Variants of an antibody Fv against an archaeal PadR-domain protein

A glutamate on one of the target's helices stood out at the site, meeting three basic side chains and an isoleucine of the starting antibody Fv. The target was an archaeal protein containing a PadR transcription regulator N-terminal domain. Nothing was measured; all structures and effects on binding were model predictions.

Target sequence: MFVAMFVDIEHPHEHYKPYHHHPHHKDVEPPPLPPIRGLLSLAILCLIKQKPTYGSQVYQDLKEKFGLAAPRPLIYTLLRRLEKGGLVTSTWEIPESGPARRVYRITEEGLDILKDAAVKLREIIPLIEKIIKAIEEN

Starting Fv: VH: QVQLVQSGAEVKKPGASVKVSCKASGYIFIFFIIHWVRQAPGQGLEWMGRILPLLGFTKYAPRLQDRVTMTRDTSTSTVYMELSSLRSEDTAVYYCARRERQSILYWGQGTTVTVSS VL: DVVMTQSPLSLPVTLGQPASISCKSSQSLLSIQDYTLLNWFQQRPGQSPRRLIYEASKRSSGVPDRFSGSGSGTDFTLKISRVEAEDVGVYYCMQSLVSPKTFGQGTRLEIK

A model of the two together, with the target as the first chain:
């Protein structure tokens, strides 16, 4: 399942290989496909854009809205990195009952990044469709 | 420790292009925006644009958007700024700088680009 | 674009005396999360910029406590309580709320 591809938390220096893992040539210009960790981070940003949320809610909403079953430790790691990078902020919420929880909210820069992401992802959809068609032809 | 190390000084003729590199270390490269800021001799700081290396998301200053391109190479943790159709007014020190939370904290050492005939 | 306007642009100061630099923005710098995204940088001669203040009033690590920032909305001030010789340089405000990120024109601080 696509989701299992997000379970690489042992590589903090992401040596992911977008388009040019194989010997490439110089004149081909398709944009690289998003890295798997990058897509998960964008999905998390989308959820936080819709409403302020906390880590366990992100876990649930990833499954319900995107069909993504990522491990909780990875989700919390990504949330901390998104906050340190300034795409989200967090505050503690102390409910009347139950433990305190950290609520995440999107920043203006996070919103701007999502707009840029939508443009870039839309540009690569035709390439993905061509690749799928080519794979299926035999 | 976060470090940004830029490529060396360049001398260019008008109409040429320049590509400045900024190698990052000490943090997780793809999650942090890198800004490019330049400073003409005796002048103030001008924001040129930024890139989030995650998927190469860029935004450029409107005054420069037709001439500037920012790219990255995740395998070397390096961002690049390329400025084309150079003019004498592009003579400046070019800095890369990393976003930290909702600010900028870390700056490269600067790269002097001189445009002269 | 958010316009950042500094005053004065040149600030001669007697050693040991206070200094004050104003920065005004063309729009509020209050984020949707109630942080004020105004930054102050110092650039000593021949050096890269160094952050002094973030979030209008928070001092960066390693910055002496003689530097302080204040203000909200659109009006901001950087103060140096007692100017020292090492404070010579140019001071810039910058807004980090929206792109394009924009700087003030700079204030050159000199010792009389």
């Amino acid at each position: 399942m696509f989701v299992a591809m997000f379970v690489d938390i042992e590589h903090p220096h992401e040596h992911y290989k977008p388009y040019h893992h194989h010997p490439h040539h110089k004149d081909v210009e398709p944009p690289p496909l998003p890295p798997i960790r990058g897509l998960l981070s964008l999905a998390i940003l989308c959820l936080i854009k819709q409403k302020p949320t906390y880590g366990s809610q992100v876990y649930q909403d990833l499954k319900e809205k995107f069909g993504l079953a990522a491990p909780r430790p990875l989700i919390y790691t990504l949330l901390r990195r998104l906050e340190k990078g300034g795409l989200v902020t967090s505050t503690w919420e102390i409910p009347e009952s139950g433990p305190a929880r950290r609520v995440y909210r999107i920043t203006e820069e996070g919103l701007d990044i999502l707009k840029d992401a939508a443009v870039k992802l839309r540009e690569i959809i035709p390439l993905i469709e061509k690749i799928i068609k080519a794979i299926e032809e035999n | 420790q976060v470090q940004l190390v830029q490529s060396g000084a360049e001398v260019k003729k008008p109409g040429a292009s320049v590509k400045v590199s900024c190698k990052a270390s000490g943090y997780i490269f793809i999650f942090f925006i890198i800004h490019w800021v330049r400073q003409a001799p005796g002048q103030g700081l001008e924001w040129m644009g930024r890139i989030l290396p995650l998927l190469g998301f860029t935004k450029y200053a409107p005054r420069l958007q037709d001439r500037v391109t920012m790219t990255r190479d995740t395998s070397t943790s390096t961002v690049y700024m390329e400025l084309s159709s150079l003019r004498s007014e592009d003579t400046a020190v070019y800095y890369c700088a990393r976003r930290e939370r909702q600010s900028i904290l870390y700056w490269g050492q600067g790269t002097t680009v001189t445009v002269s005939s | 674009d958010v316009v950042m306007t500094q005053s004065p642009l040149s600030l001669p100061v007697t050693l040991g005396q206070p200094a004050s630099i104003s920065c005004k923005s063309s729009q509020s710098l209050l984020s949707i999360q109630d942080y004020t995204l105004l930054n102050w940088f110092q650039q000593r001669p021949g050096q890269s910029p160094r952050r002094l203040i973030y979030e209008a009033s928070k001092r960066s690590s390693g910055v002496p406590d003689r530097f302080s920032g204040s203000g909200s909305g659109t009006d901001f001030t950087l103060k140096i309580s007692r100017v020292e010789a090492e404070d010579v340089g140019v001071y810039y405000c910058m807004q980090s709320l929206v792109s394009p990120k924009t700087f003030g024109q700079g204030t050159r601080l000199e010792i009389k």

Numbering is sequential along each chain. Binder residues are marked heavy or light; all others belong to the target. Each trial modified the incumbent, the best design up to that point.

(1) Heavy Arg50→Lys/Arg99→Asp/Arg101→Tyr was combined with light Ile32→His. Heavy Arg50 had formed salt bridges with Glu109, Asp112 and Asp116, and heavy Arg99 with Glu109. Heavy Arg101 had contacted Lys84, and light Ile32 Glu108. Engineered into the starting design, the substitutions were predicted to loosen binding greatly. No reliable pose emerged. Aspartate near Glu109 may have caused repulsion, but its effect was not isolated.

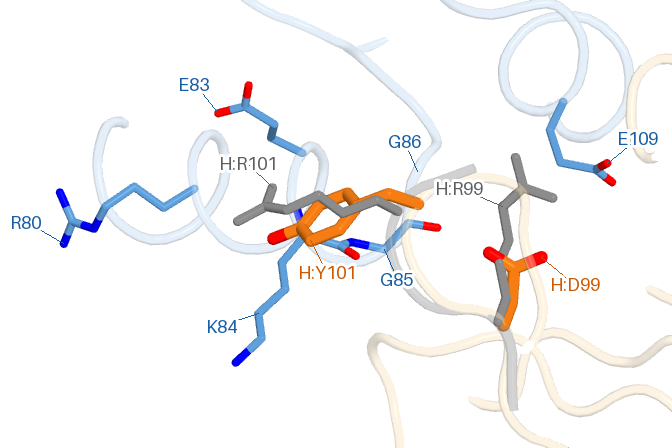
Heavy Arg99→Asp/Arg101→Tyr overlaid on the earlier pose near Lys84, Gly85 and Glu109, with old side chains gray, new ones orange and target residues blue. In every panel, a dashed line is a polar contact in that particular model; some don't hold up in repeat predictions, and the text doesn't count them.

(2) Heavy Phe31→Leu replaced a CDR-H1 ring that had rested against Leu78 and Arg81. The variant was a stronger predicted binder and became the incumbent. Leucine kept only Arg81. In the shifted pose, heavy Phe32 reached Arg81 and heavy Leu55 reached Leu121, while heavy Arg50 lost Asp116. The smaller side chain perhaps let neighboring loops settle better.

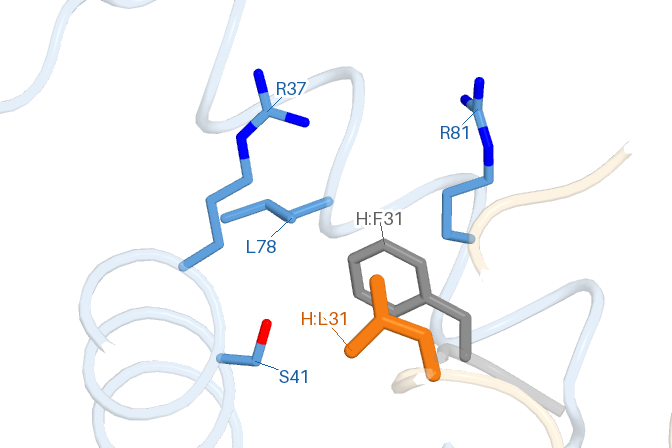
Heavy Phe31→Leu beside Leu78 and Arg81.

(3) Heavy Arg101→Gln was paired with light Ser31→Glu. The arginine had packed against Lys84 and shared a backbone hydrogen bond with it; the serine had grazed Glu108. Much weaker binding was computed for the pair. The variant could not be placed with confidence. An added carboxylate near Glu108 was a plausible cause, though either substitution could have contributed.

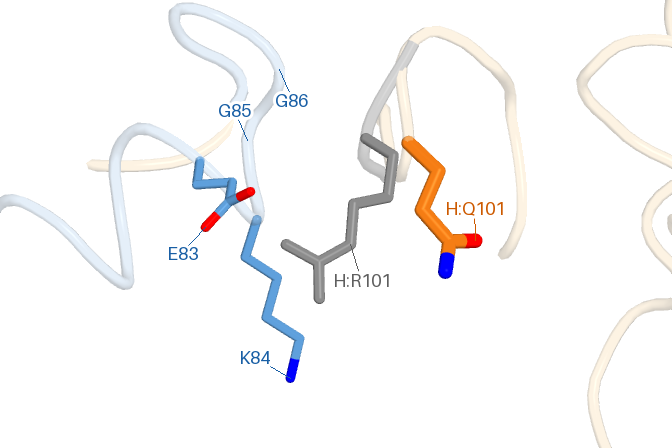
Heavy Arg101→Gln overlaid on the earlier pose near Glu83, Lys84 and Gly85.

(4) Heavy Leu55→Ser altered the CDR-H2 residue lying against Leu121. Introducing it sharply decreased predicted affinity. The model found no dependable pose. A short hydroxyl side chain probably could not replace leucine's nonpolar contact with the helix.

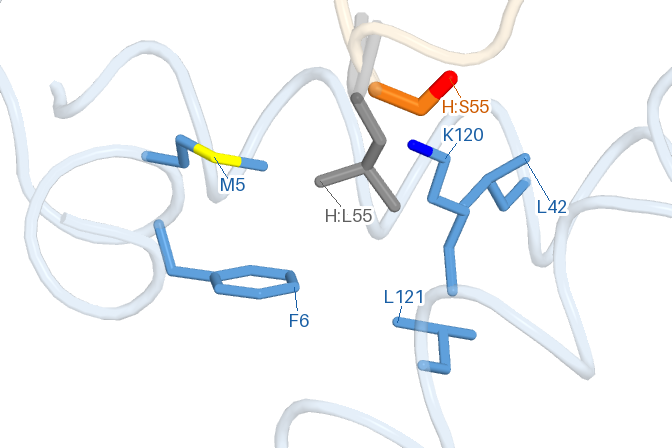
Heavy Leu55→Ser overlaid on the earlier pose near Leu42, Lys120 and Leu121.

(5) Heavy Phe57→Ile/Arg99→Lys changed CDR-H2 and CDR-H3. The phenylalanine had covered Leu42, Ile113, Asp116, Ala117 and Lys120; the arginine had paired with Glu109 and hydrogen-bonded to the Gly85 and Gly86 backbone. The modelled hold on the target became tighter, and both substitutions were carried forward. Isoleucine retained Ile113, Asp116 and Ala117, while lysine kept the salt bridge without the backbone bonds. The pose shifted, and heavy Arg50 and heavy Lys59 each gained a salt bridge to Asp116. Better charge pairing may have outweighed the lost contacts, but neither substitution could be credited alone.

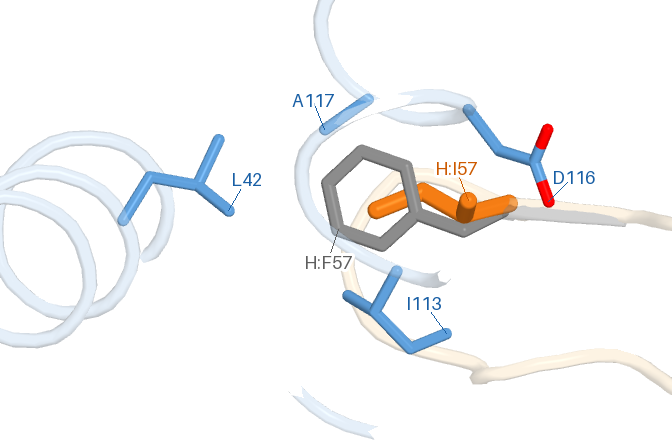
Heavy Phe57→Ile near Leu42, Ile113, Asp116 and Ala117, with the old binder overlaid on the new pose.

(6) Heavy Leu55→Asn/Arg101→Gly accompanied light Gln33→Asn/Tyr35→Ile. The heavy residues had contacted Leu121 and Lys84, respectively. Both light residues had touched Thr89, with the glutamine also reaching Arg105 and Ile106. Built into the incumbent, the set was predicted to loosen binding severely. No pose was trustworthy. As in trial 4, losing nonpolar bulk at heavy position 55 was a likely contributor.

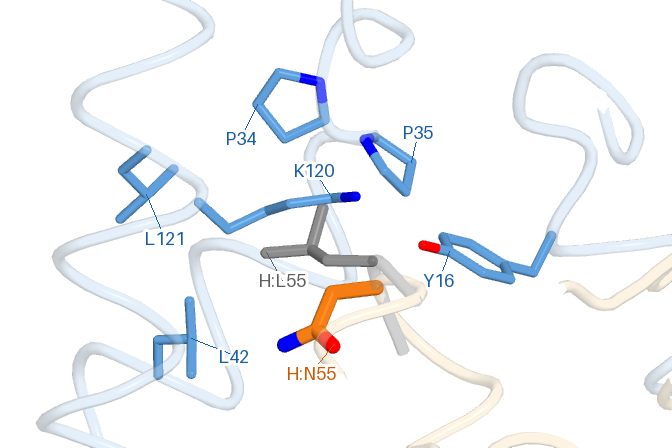
Heavy Leu55→Asn overlaid on the earlier pose near Leu42, Lys120 and Leu121.

(7) Heavy Leu54→Lys/Leu55→Asn replaced adjacent leucines, the first against Gly38 and Leu42, the second against Leu121. Set against the incumbent, the variant was a far weaker predicted binder. The pose moved, leaving lysine brushing Val7 and asparagine hydrogen-bonded to Asp116. Heavy Ile33 lost Ile113, and heavy Arg50 lost Asp116. New polar contacts apparently did not repay the lost hydrophobic packing.

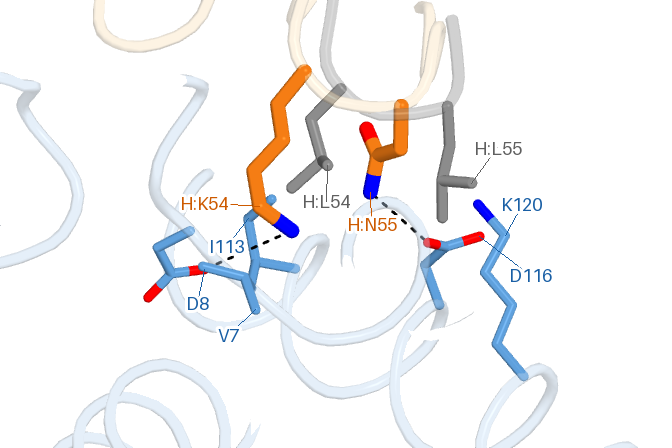
Heavy Leu54→Lys/Leu55→Asn near Val7 and Asp116, with the old binder overlaid on the new pose.

(8) Light Gln33→Asn shortened a CDR-L1 residue that had lain against Thr89 and Arg105 and hydrogen-bonded to the Ile106 backbone. Tighter binding was computed, and the variant became the incumbent. Asparagine gave up Arg105 but kept the other interactions. Light Ile32 gained contact with Thr107, and heavy Lys99 with Gly85. The shorter amide may have allowed a closer approach while preserving the hydrogen bond.

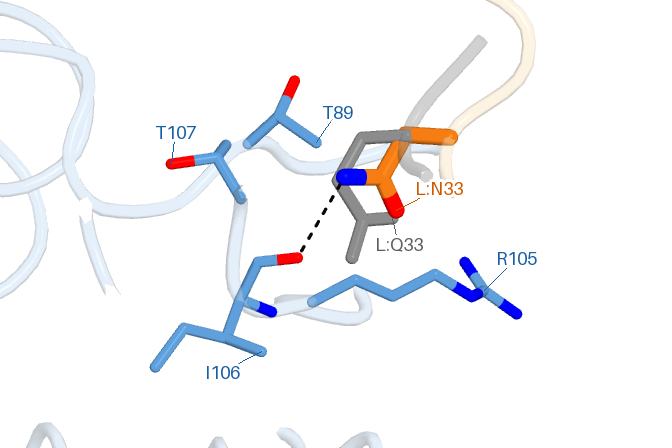
Light Gln33→Asn beside Thr89, Arg105 and Ile106.

(9) Heavy Phe32→Trp enlarged a CDR-H1 ring seated on Lys84 and Gly85. Introducing it decreased predicted affinity. Tryptophan made only marginal contact with Gly85, suggesting that the indole was too large to sit as the phenyl ring had at this helix end.

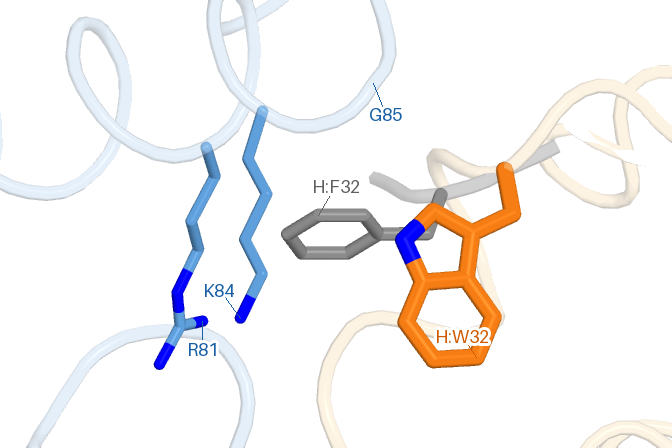
Heavy Phe32→Trp beside Arg81, Lys84 and Gly85.

(10) Heavy Ile28→Thr/Leu54→Asn/Gly56→Ser/Arg101→Gly spanned all three heavy loops. The isoleucine had contacted Arg81, the leucine Gly38 and Leu42, and the arginine Lys84; the glycine had skimmed Lys120. The predicted effect was a tighter hold, and all four were retained. In a shifted pose, threonine hydrogen-bonded to Arg81, and asparagine to Ser41 and the Gly38 backbone. Serine remained peripheral, while glycine kept the backbone bond to Lys84, which required no side chain. The added hydrogen bonds plausibly helped, although individual effects were unresolved.

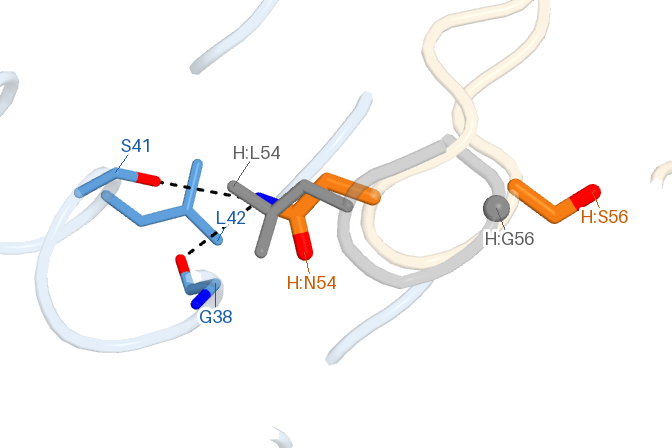
Heavy Leu54→Asn/Gly56→Ser with Gly38, Ser41 and Leu42.

(11) Heavy Thr28→Ile/Ile30→Thr/Leu55→Gly/Lys99→Gln was tested next. The threonine had bonded to Arg81, the isoleucine had grazed Glu10 and Gly38, the leucine had met Leu121, and the lysine had paired with Glu109. Engineered into the incumbent, these substitutions greatly loosened modelled binding. The pose shifted, heavy Ile28 lay against Glu10, and the other new residues made only glancing contacts. Removing a hydrophobic contact and a salt bridge together probably contributed.

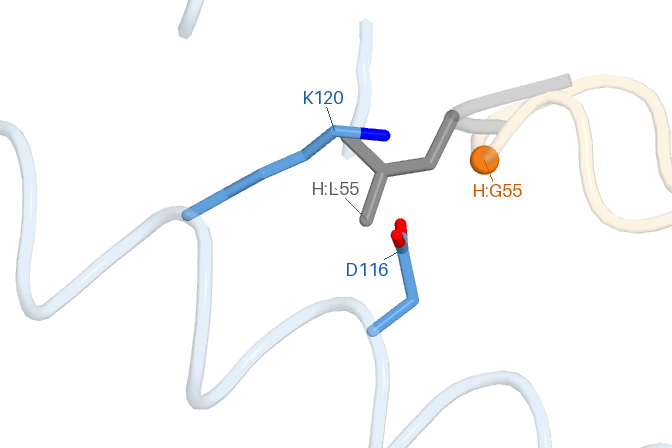
Heavy Leu55→Gly near Asp116 and Lys120, with the old binder overlaid on the new pose.

(12) Heavy Arg50→Met/Ile57→Trp/Thr58→Gln was joined by light Asn33→Gln. The arginine had bridged Asp112 and Asp116, the isoleucine had covered Ile113, Asp116 and Ala117, and the threonine had brushed Asp116. The asparagine had engaged Thr89 and Ile106. Relative to the incumbent, the variant was predicted to be a much weaker binder. Its placement was uncertain, so lost charge pairing and crowding by tryptophan remained conjectures.

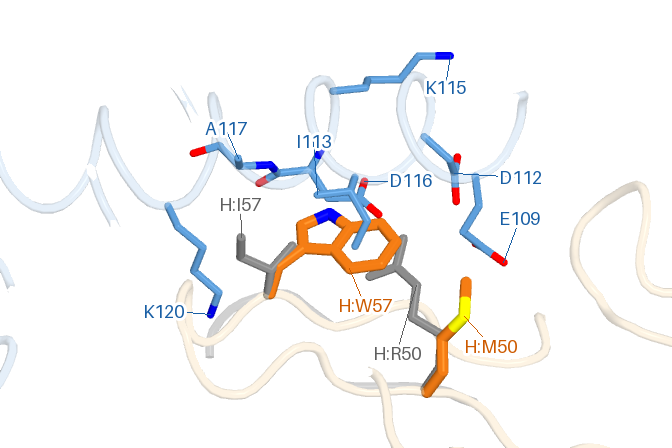
Heavy Arg50→Met/Ile57→Trp overlaid on the earlier pose near Asp112, Ile113 and Asp116.

(13) Heavy Ile33→Gly removed a CDR-H1 side chain packed against Glu109 and Ile113. Far weaker binding was computed for this single substitution. No convincing pose was obtained. Glycine probably left a gap against the helix and may also have made the loop more flexible.

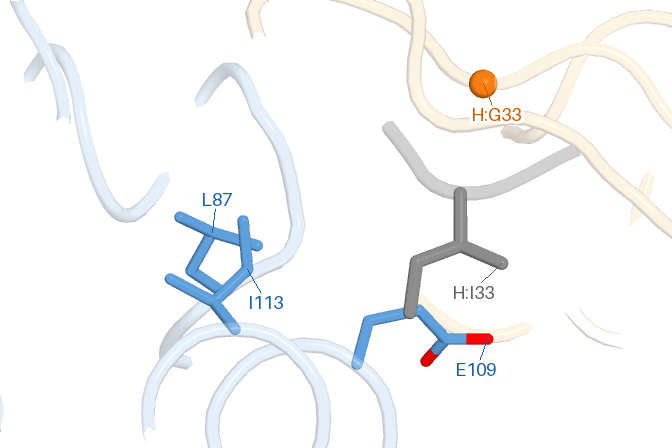
Heavy Ile33→Gly beside Leu87, Glu109 and Ile113.

(14) Heavy Thr28→Gln/Ile30→Asn/Arg50→Ile/Leu55→Glu altered CDR-H1 and CDR-H2. The threonine had engaged Arg81, the arginine Asp112 and Asp116, and the leucine Leu121; the isoleucine had scarcely reached Glu10 and Gly38. Introducing the set greatly decreased expected affinity. The Fv adopted a different pose, in which heavy Ile50 grazed Glu109 and the other new residues made no consistent contact. Losing a positive charge and adding a negative one likely suited the acidic helix poorly.

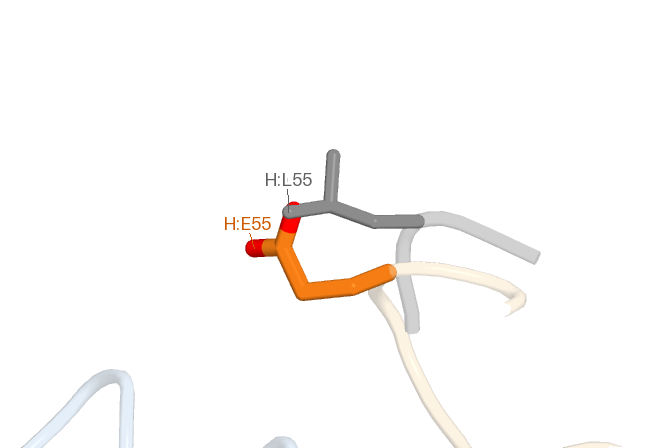
Heavy Leu55→Glu, with the old binder overlaid on the new pose and no target residue near enough to draw.

(15) Heavy Ile30→Asn/Glu100→Trp/Gln102→Leu was combined with light Tyr35→His. The isoleucine had skimmed Glu10 and Gly38, the glutamate had formed a salt bridge with Lys84, the glutamine had touched Thr107, and the tyrosine had hydrogen-bonded to Thr89. The modelled hold on the target became looser. In the shifted pose, asparagine had no stable partner, tryptophan and histidine only brushed Lys84 and Thr89, respectively, and the new leucine lay against Thr89. Heavy Leu55 lost Leu121. The forfeited polar interactions may have explained part of the decline.

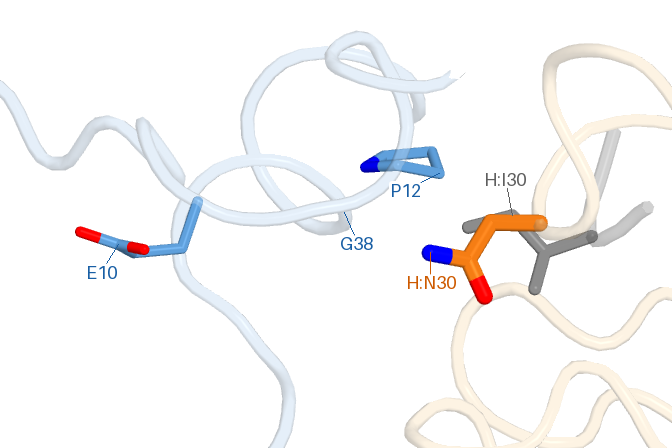
Heavy Ile30→Asn with Glu10, Pro12 and Gly38.

The best design came from trial 10 and carried heavy Ile28→Thr/Phe31→Leu/Leu54→Asn/Gly56→Ser/Phe57→Ile/Arg99→Lys/Arg101→Gly and light Gln33→Asn. Its interface was confidently modelled, and it was predicted to bind far better than the start.

Final Fv: VH: QVQLVQSGAEVKKPGASVKVSCKASGYTFILFIIHWVRQAPGQGLEWMGRILPNLSITKYAPRLQDRVTMTRDTSTSTVYMELSSLRSEDTAVYYCARKEGQSILYWGQGTTVTVSS VL: DVVMTQSPLSLPVTLGQPASISCKSSQSLLSINDYTLLNWFQQRPGQSPRRLIYEASKRSSGVPDRFSGSGSGTDFTLKISRVEAEDVGVYYCMQSLVSPKTFGQGTRLEIK

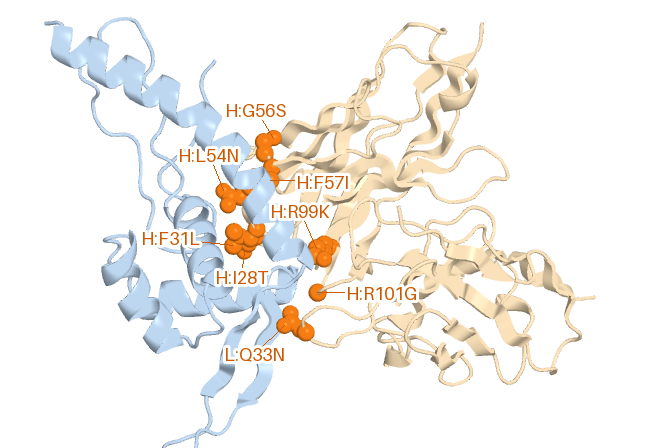
The final complex, with the target pale blue, the binder pale orange and side chains differing from the start as orange spheres.

Overall, the predictions favored basic and nonpolar side chains along the target's acidic helix. Heavy Arg50 and heavy Lys59 paired with Asp112 and Asp116, and heavy Lys99 and light Lys101 with Glu109. Beside them, heavy Ile33, heavy Leu52 and heavy Ile57 covered Ile113, and heavy Leu55 met Leu121. Around Arg81 to Gly85, moderate size was preferred: leucine over phenylalanine at heavy 31, and phenylalanine over tryptophan at heavy 32. Glycine sufficed for the backbone bond at heavy 101. Short hydrogen-bonding side chains were favored at light 33 and, as part of a combination, at heavy 28 and 54.

The predictions argued most directly against stripping nonpolar bulk from heavy 33 or 55 and against enlarging heavy 32. Variants that removed the positive charge at heavy 50 or 99, or replaced heavy Glu100 and light Tyr35, were also disfavored, although those substitutions were only tested alongside others.